# Substitutions in a minibinder against a Sphingomonas ACT domain-containing protein

The target was an ACT domain-containing protein from Sphingomonas.

Target sequence: MSTSLHIRADADPQTLPRILGLLSQRWLVPSLFSARRNGEMLDVHCVVPDLDAPAAAIVAAKIAQIVLVHGVQVR

Starting binder sequence: MKLKFEYEYESDDDDDIEEVEKKVDKIFKEVKELVKKNNLEGELSASKRITRTKKGITLVATLNLDAKNISAKVALEIALLAAKLPYVV

Predicted complex (target, then binder):
Amino acid sequence: MSTSLHIRADADPQTLPRILGLLSQRWLVPSLFSARRNGEMLDVHCVVPDLDAPAAAIVAAKIAQIVLVHGVQVR
Amino acid sequence: MKLKFEYEYESDDDDDIEEVEKKVDKIFKEVKELVKKNNLEGELSASKRITRTKKGITLVATLNLDAKNISAKVALEIALLAAKLPYVV
């Protein structure tokens, strides 16, 4: 079962490295990682296989704590 | 692992668009070299589109990578390099 994370964040050079670094720290390798820049904002879509709902909530909360991140939605 | 990056840049100045295009080309080249260095099996697509109108000039850059034989370390390295694409100016 795969978890889909949708992240809205600032288009800052540190945004994607911080998100990717957090996933790496938790040994999570996404099956899909995409980013689209809309002006000063980034729309990031990340799919992580074998991530259950409790673990997905923890990961989403950690990503949302990044000051550059405006919101995270688990789907 | 699939990586998808899309970047759009707008300017009134052809010289600005040309400079951004060179930076995009450099990132595309670096990603291609890293894919080759690691003998990755898969598909890499890198494209640019420049549209000129009365309102200005738009460059859209797209990078897609679908790789099968990739370790977590290599995946992160390529992703971080490709992640520079949204920030070229």

All structures and effects on binding described here were computed predictions, not measurements.

## Design 1: p.Ala79Arg, p.Leu80Met, p.Pro86Gln

These substitutions were predicted to diminish binding greatly relative to the starting binder, which remained the parent. In its second helix, Ala79 had lain against target Leu20, Leu80 against Pro17 and Leu20, and Pro86 against Arg37. The variant could not be placed reliably. A large, charged arginine may have suited the nonpolar Leu20 surface poorly, although its effect was not isolated.

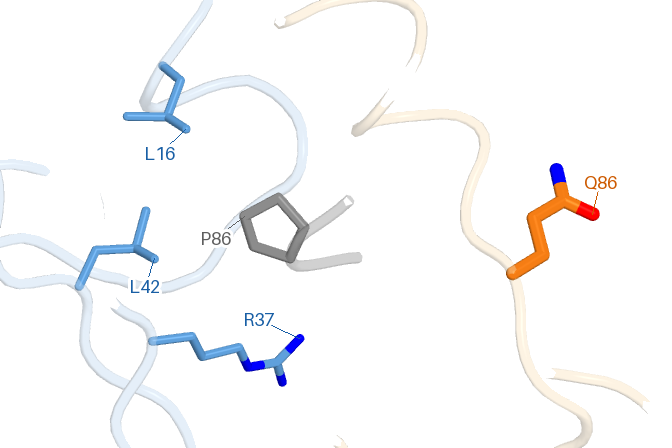
Substitution p.Pro86Gln, superposed on the parent's pose, near target Leu16, Arg37 and Leu42 (old side chain gray, new orange, target blue). Dashes in these pictures mark polar contacts in a single prediction; the text counts only contacts that most of the models share.

## Design 2: p.Met1Glu, p.Tyr7Asn, p.Leu76Gly

Predicted binding was weaker, and the parent was kept. On the binder's first strand, Glu1 lost methionine's contact with target Pro30, and Asn7 only grazed Arg37, against which tyrosine had rested. On the second helix, Gly76 had no side chain to cover target Leu20. The combined loss of packing probably outweighed a new salt bridge between binder Glu8 and target Arg36.

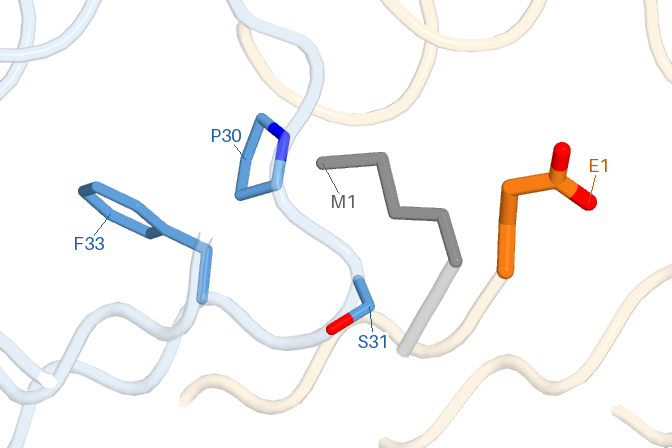
Substitution p.Met1Glu with target Pro30, Ser31 and Phe33.

## Design 3: p.Phe5Ile

This substitution left predicted binding essentially unchanged and was not adopted. Phe5, on the first strand, had contacted target Leu16, Phe33 and Ala35, whereas the smaller isoleucine only brushed Ala35. Binder Leu3 moved against target Phe33, which may have compensated.

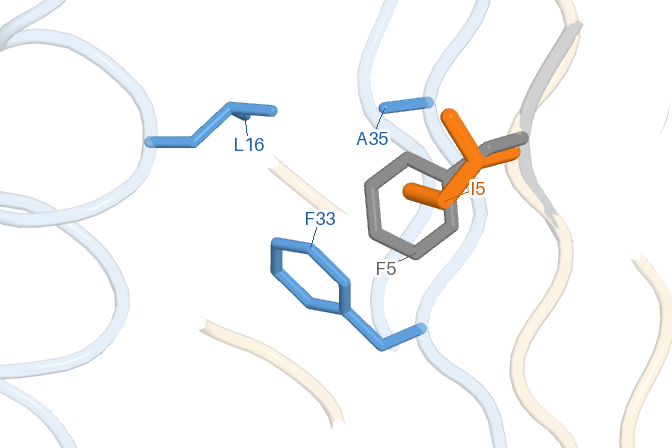
Substitution p.Phe5Ile with target Leu16, Phe33 and Ala35.

## Design 4: p.Lys4Arg, p.Glu8Val, p.Pro86Glu

The combination was predicted to boost binding and became the parent. Arg4 kept the backbone hydrogen bonds to target Phe33 and Ala35 and the contact with Ser34, but lost Leu32. Val8 lightly touched target Arg37. Glu86 reached target Leu16, Ala35 and Leu42 and added a hydrogen bond to the Arg37 backbone, while binder Val89 also bonded to Arg37. Position 86 changed most, but no substitution could be credited individually.

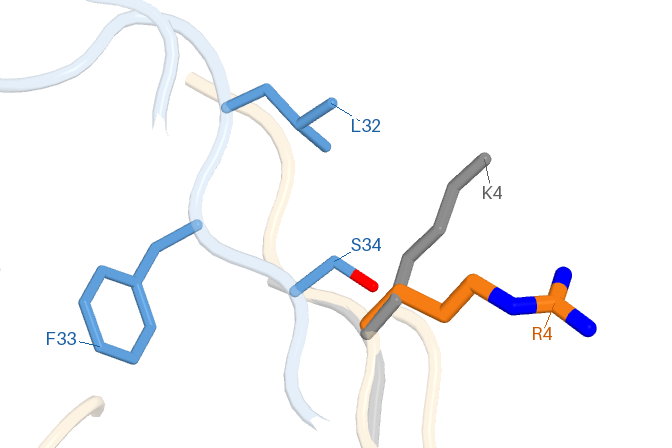
Substitution p.Lys4Arg with target Leu32, Phe33 and Ser34.

## Design 5: p.Ala79Glu, p.Ala83Pro

Predicted binding was much weaker, and design 4 remained the parent. The two helical alanines had faced target Leu20 and Leu16, respectively, and no dependable binding arrangement emerged without them. Glutamate would bring a charge against a leucine, and proline tends to distort a helix, so either could have been responsible.

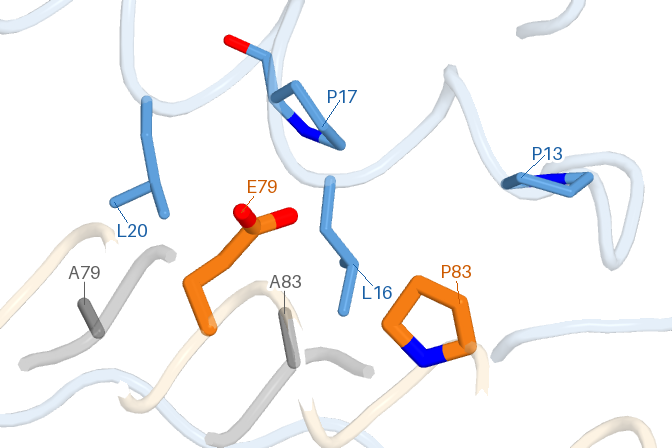
Substitutions p.Ala79Glu and p.Ala83Pro with target Pro13, Leu16, Pro17 and Leu20.

## Design 6: p.Arg4Ala, p.Glu6Lys

This pair was predicted to diminish binding sharply and was discarded. Ala4 preserved arginine's contacts. Glu6 had rested on target Arg36 and formed backbone hydrogen bonds with Ala35 and Arg37. Lys6 lost the bond to Arg37 and placed a positive charge near Arg36, suggesting repulsion as a cause.

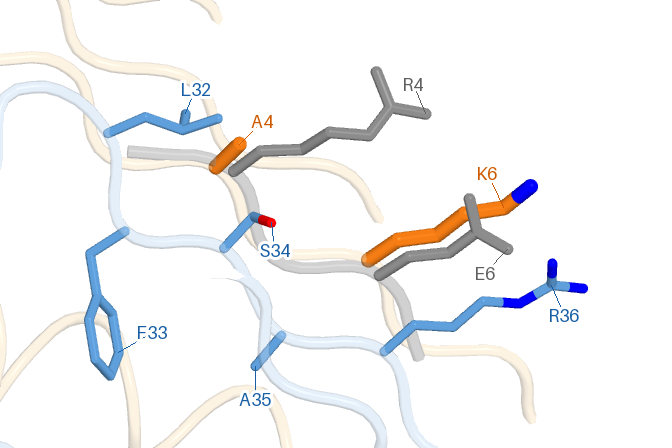
Substitutions p.Arg4Ala and p.Glu6Lys with target Leu32, Phe33, Ser34, Ala35 and Arg36.

## Design 7: p.Phe5Val

Valine gave far weaker predicted binding and was not retained. It gave up phenylalanine's packing against target Phe33 and scarcely reached Ala35, although binder Leu3 again met Phe33. The contacts resembled those of the tolerated isoleucine in design 3 and did not explain the difference. Valine's smaller size or the different parent may have mattered.

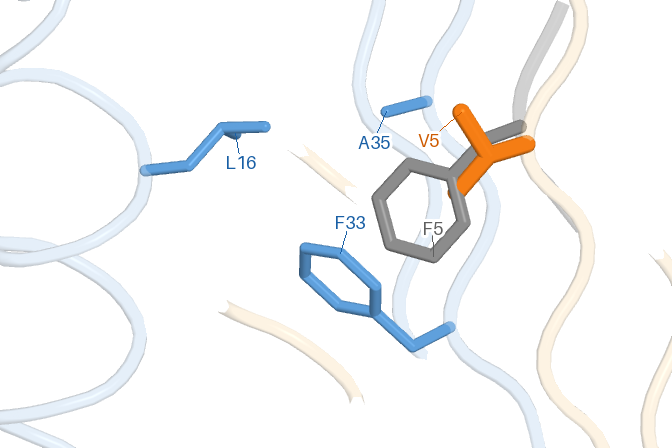
Substitution p.Phe5Val with target Leu16, Phe33 and Ala35.

## Design 8: p.Glu6Tyr, p.Val8Tyr

No appreciable change in binding was predicted, so the parent stood. Tyr6 still lay against target Arg36 and kept the backbone bond to Ala35, though not that to Arg37. Tyr8 made no stable contact. An acid was thus apparently dispensable at position 6, perhaps because an aromatic ring can also pair with arginine.

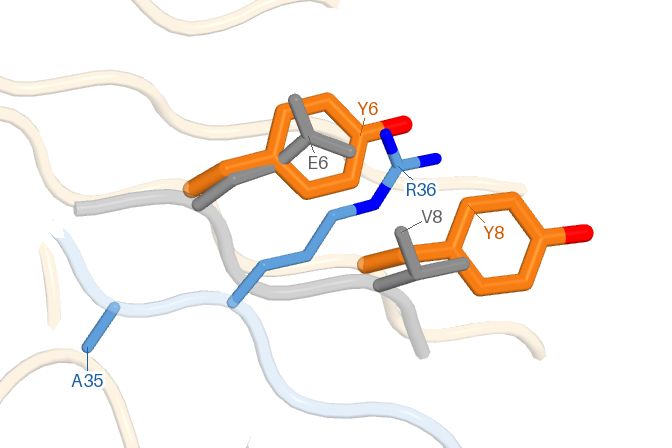
Substitutions p.Glu6Tyr and p.Val8Tyr with target Ala35 and Arg36.

## Design 9: p.Tyr7Trp, p.Leu76His

Predicted binding was markedly weaker, and both substitutions were dropped. Trp7 contacted target Arg37 as tyrosine had. Leu76 had covered target Leu20 and Ser24, but the more polar histidine touched Pro17 instead, and binder Leu80 also lost Leu20. Poorer coverage of that leucine was a plausible cause.

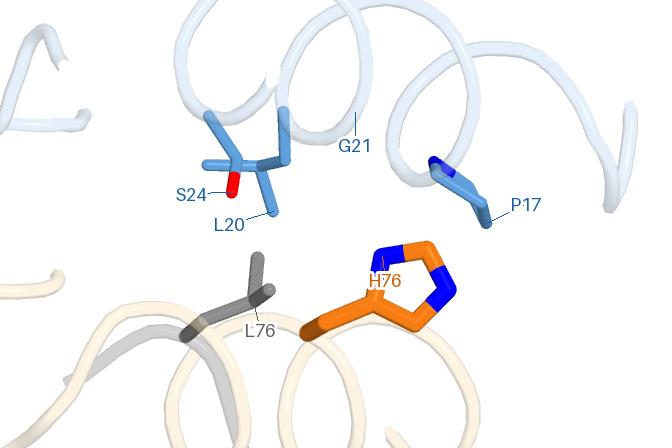
Substitution p.Leu76His with target Pro17, Leu20, Gly21 and Ser24.

## Design 10: p.Phe5Leu, p.Glu86Ile

These changes were predicted to diminish binding and were not kept. Leu5 contacted target Ala35 but no longer Phe33. Ile86 retained target Leu16 and Leu42 and rested on Arg37, but lost Ala35 and glutamate's hydrogen bond to the Arg37 backbone. The cost could not be assigned to either position.

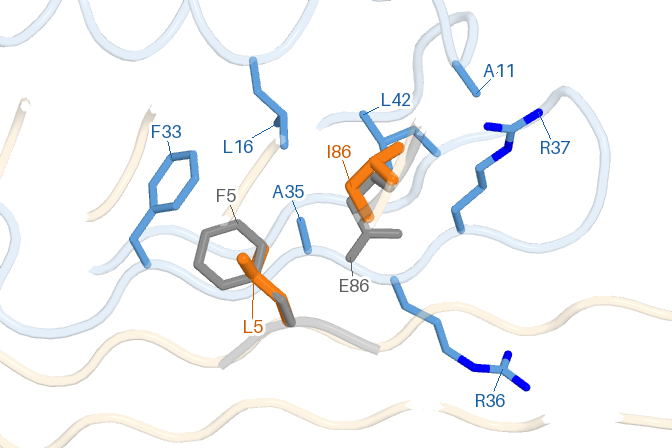
Substitutions p.Glu86Ile and p.Phe5Leu with target Ala11, Leu16, Phe33, Ala35, Arg36, Arg37 and Leu42.

## Design 11: p.Lys2Ala, p.Arg4His, p.Glu6Tyr

Much weaker binding was predicted, leaving the parent in place. Ala2 lost lysine's contact with target Leu32, but His4 picked it up, Tyr6 lay against Arg36, and all three kept their backbone hydrogen bonds. Binder Val89 lost its bond to target Arg37. These modest changes did not account for so large an effect.

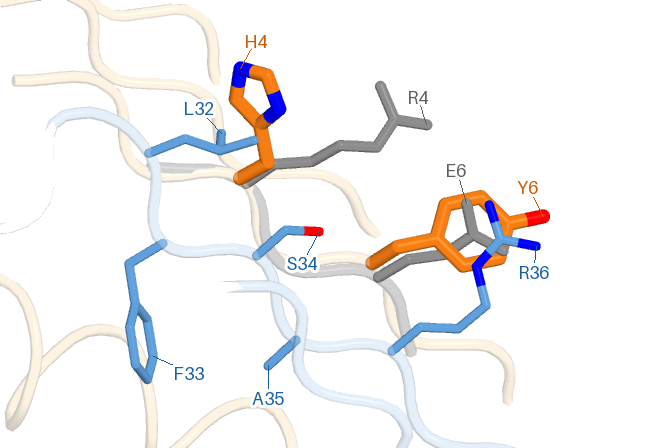
Substitutions p.Arg4His and p.Glu6Tyr with target Leu32, Phe33, Ser34, Ala35 and Arg36.

## Design 12: p.Leu3Phe, p.Glu86Gln

The pair weakened predicted binding and was set aside. Phe3, like leucine, made only marginal contact with target Phe33. Gln86 kept both hydrogen bonds with target Arg37 and the packing against Leu16 and Leu42, but lost Ala35. That loss may have contributed, though the contacts offered no firm explanation.

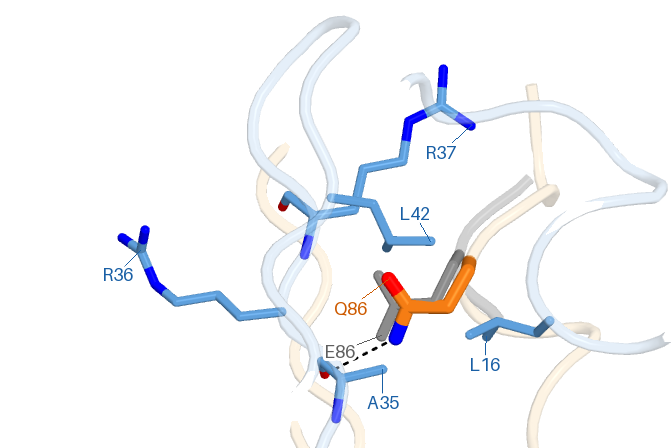
Substitution p.Glu86Gln with target Leu16, Ala35, Arg36, Arg37 and Leu42.

## Design 13: p.Lys2Ile, p.Glu6Gln, p.Tyr87Ile

Together these were predicted to diminish binding substantially, and none was retained. Ile2 lost the backbone bonds to target Ser31 and Phe33 and the contact with Leu32. Gln6 lost target Arg36 and Arg37, keeping only its bond to Ala35. Ile87 touched target Pro13, as tyrosine had. The pairing between binder and target strands appeared to have loosened at both ends.

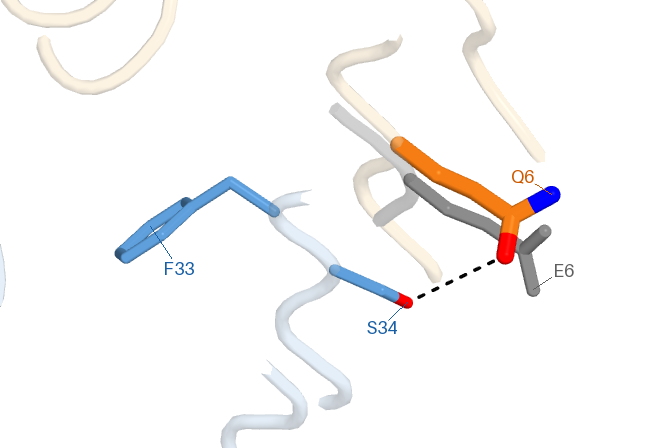
Substitution p.Glu6Gln, with the parent superposed on the new pose, near target Phe33 and Ser34.

## Design 14: p.Leu3Phe, p.Glu86Trp, p.Tyr87Phe

Predicted binding was weaker, so the parent was unchanged. Trp86 lost all of glutamate's contacts, while Phe87 extended from target Pro13 to Leu16, Arg37 and Leu42. The binder also shifted: Phe3 met target Pro30, and Arg4 and Glu6 bonded to Ser31 and Phe33, a two-residue slip in strand pairing. Tryptophan may have been too bulky for the original arrangement.

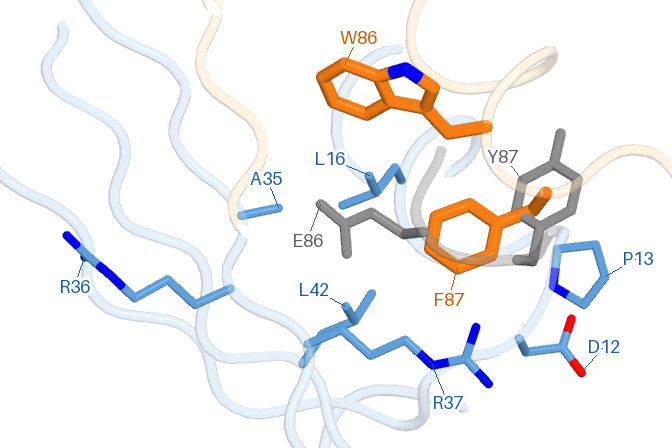
Substitutions p.Tyr87Phe and p.Glu86Trp with target Asp12, Pro13, Leu16, Ala35, Arg36, Arg37 and Leu42.

## Design 15: p.Met1Pro, p.Arg4Met, p.Leu76Phe

This set was predicted to diminish binding greatly and was rejected. Pro1 remained peripheral, and Met4 added a contact with target Leu32. Phe76 kept target Leu20 and Ser24 and also reached Leu23, Val29 and Pro30. However, binder Glu86 lost target Leu16, Ala35 and its bond to the Arg37 backbone. Which substitution caused the decline was unclear.

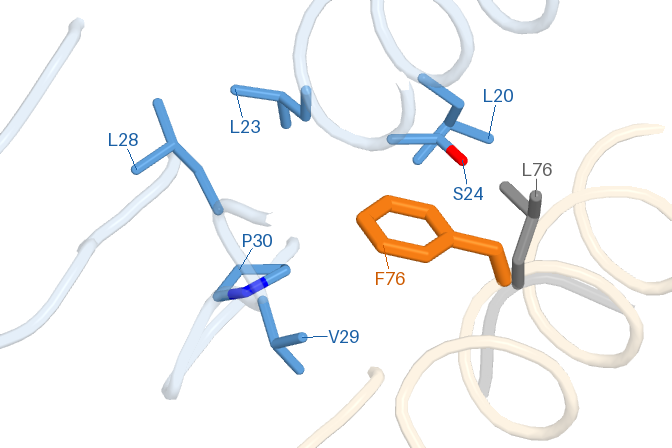
Substitution p.Leu76Phe with target Leu20, Leu23, Ser24, Leu28, Val29 and Pro30.

## Design 16: p.Arg4Tyr, p.Glu6Ala, p.Tyr7Lys

Far weaker binding was predicted, and design 4 stayed the parent. The original side chains had rested on target Ser34, Arg36 and Arg37, respectively, and the variant had no reliable placement. Removing an acid and adding a lysine beside two target arginines may have been electrostatically unfavorable.

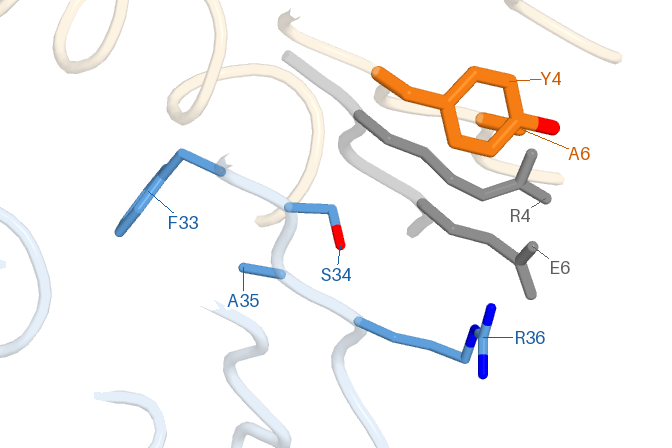
Substitutions p.Arg4Tyr and p.Glu6Ala with target Phe33, Ser34, Ala35 and Arg36.

## Design 17: p.Ala72Pro, p.Glu86Leu

Predicted binding was stronger, and this design became the parent. Pro72, early in the second helix where proline is more easily accommodated, packed against target Val29, which alanine had only grazed. Leu86 lay against target Ala35 and Arg37 and kept its backbone bond to Arg37, but lost Leu16, Leu42 and glutamate's side-chain bond. Binder Val8 gained a backbone bond with target Arg37 and contact with Asn38. The longer strand pairing may have helped, but the two substitutions were not separated.

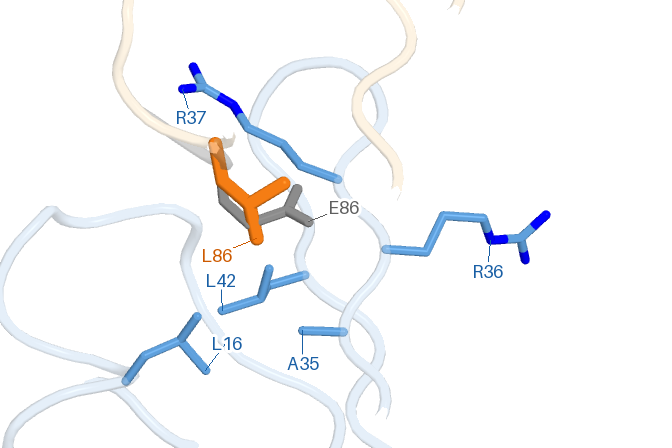
Substitution p.Glu86Leu with target Leu16, Ala35, Arg36, Arg37 and Leu42.

## Design 18: p.Leu3Ile, p.Phe5Asp, p.Tyr7Ala

These substitutions were predicted to diminish binding severely, and design 17 was retained. Ile3 changed little. Asp5 replaced a ring packed against target Leu16, Phe33 and Ala35 with a short acid that only skimmed Ser34 and Ala35, and Ala7 lost target Arg37. Lost packing and a charge beside nonpolar residues probably both contributed.

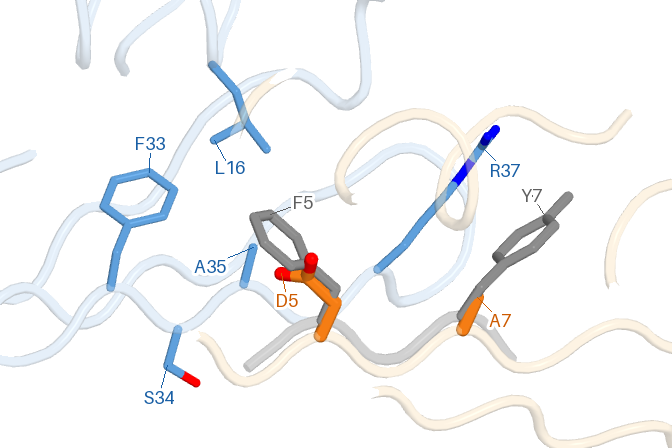
Substitutions p.Phe5Asp and p.Tyr7Ala with target Leu16, Phe33, Ser34, Ala35 and Arg37.

## Design 19: p.Leu76Phe

This substitution was predicted to boost binding and was adopted. In this parent, leucine had contacted only target Leu20, whereas the larger ring also covered Leu23, Ser24, Val29 and Pro30, apparently filling a mostly nonpolar patch. Binder Leu86 additionally reached target Leu16. The decline in design 15 therefore probably arose from the accompanying substitutions or the different parent.

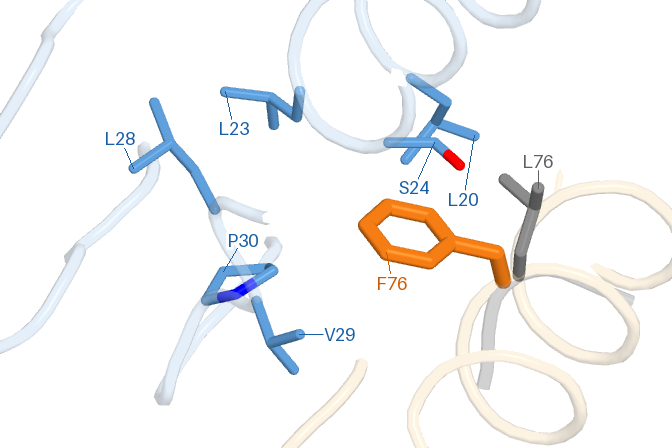
Substitution p.Leu76Phe with target Leu20, Leu23, Ser24, Leu28, Val29 and Pro30.

## Final design and features favored by the predictions

Design 19 was the best overall, with a confidently modelled interface and much stronger predicted binding than the starting binder. It carried p.Lys4Arg, p.Glu8Val, p.Ala72Pro, p.Leu76Phe and p.Pro86Leu.

Final binder sequence: MKLRFEYVYESDDDDDIEEVEKKVDKIFKEVKELVKKNNLEGELSASKRITRTKKGITLVATLNLDAKNISPKVAFEIALLAAKLLYVV

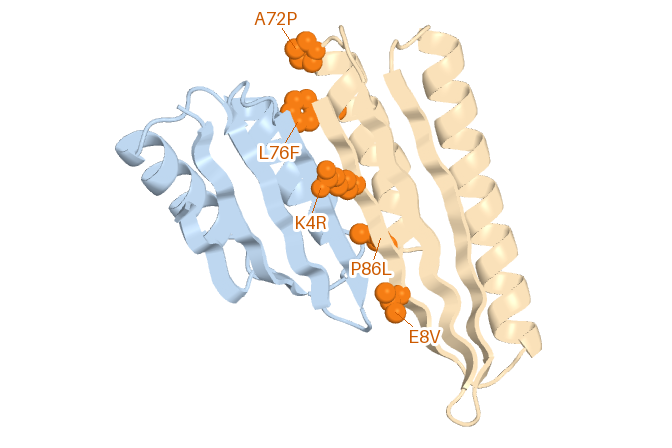
The final complex, with the target pale blue, the binder pale orange and side chains that differ from the start as orange spheres.

The predictions favored a binder strand paired with target Ser31 to Arg37 through the backbones of Lys2, Arg4, Glu6 and Val8. Along it, they favored a large hydrophobic residue at position 5 against target Leu16, Phe33 and Ala35, glutamate or a tolerated tyrosine at position 6 beside Arg36, and tyrosine at position 7 against Arg37.

On the binder's helix, they favored nonpolar coverage: Pro72 on target Val29, Phe76 across Leu20 and its neighbors, small alanines at positions 79 and 83 against Leu20 and Leu16, and Leu80 on Pro17 and Leu20. Leu86 and Tyr87 completed the interface at target Arg37 and Ala11 to Pro13. Of the adopted substitutions, only p.Leu76Phe was tested alone.

The predictions disfavored valine at position 5. With less certainty, because the substitutions came in groups, they also disfavored lysine near target Arg36 and Arg37, charges at positions 5 and 79, glycine or histidine at 76, proline at 83 and tryptophan at 86.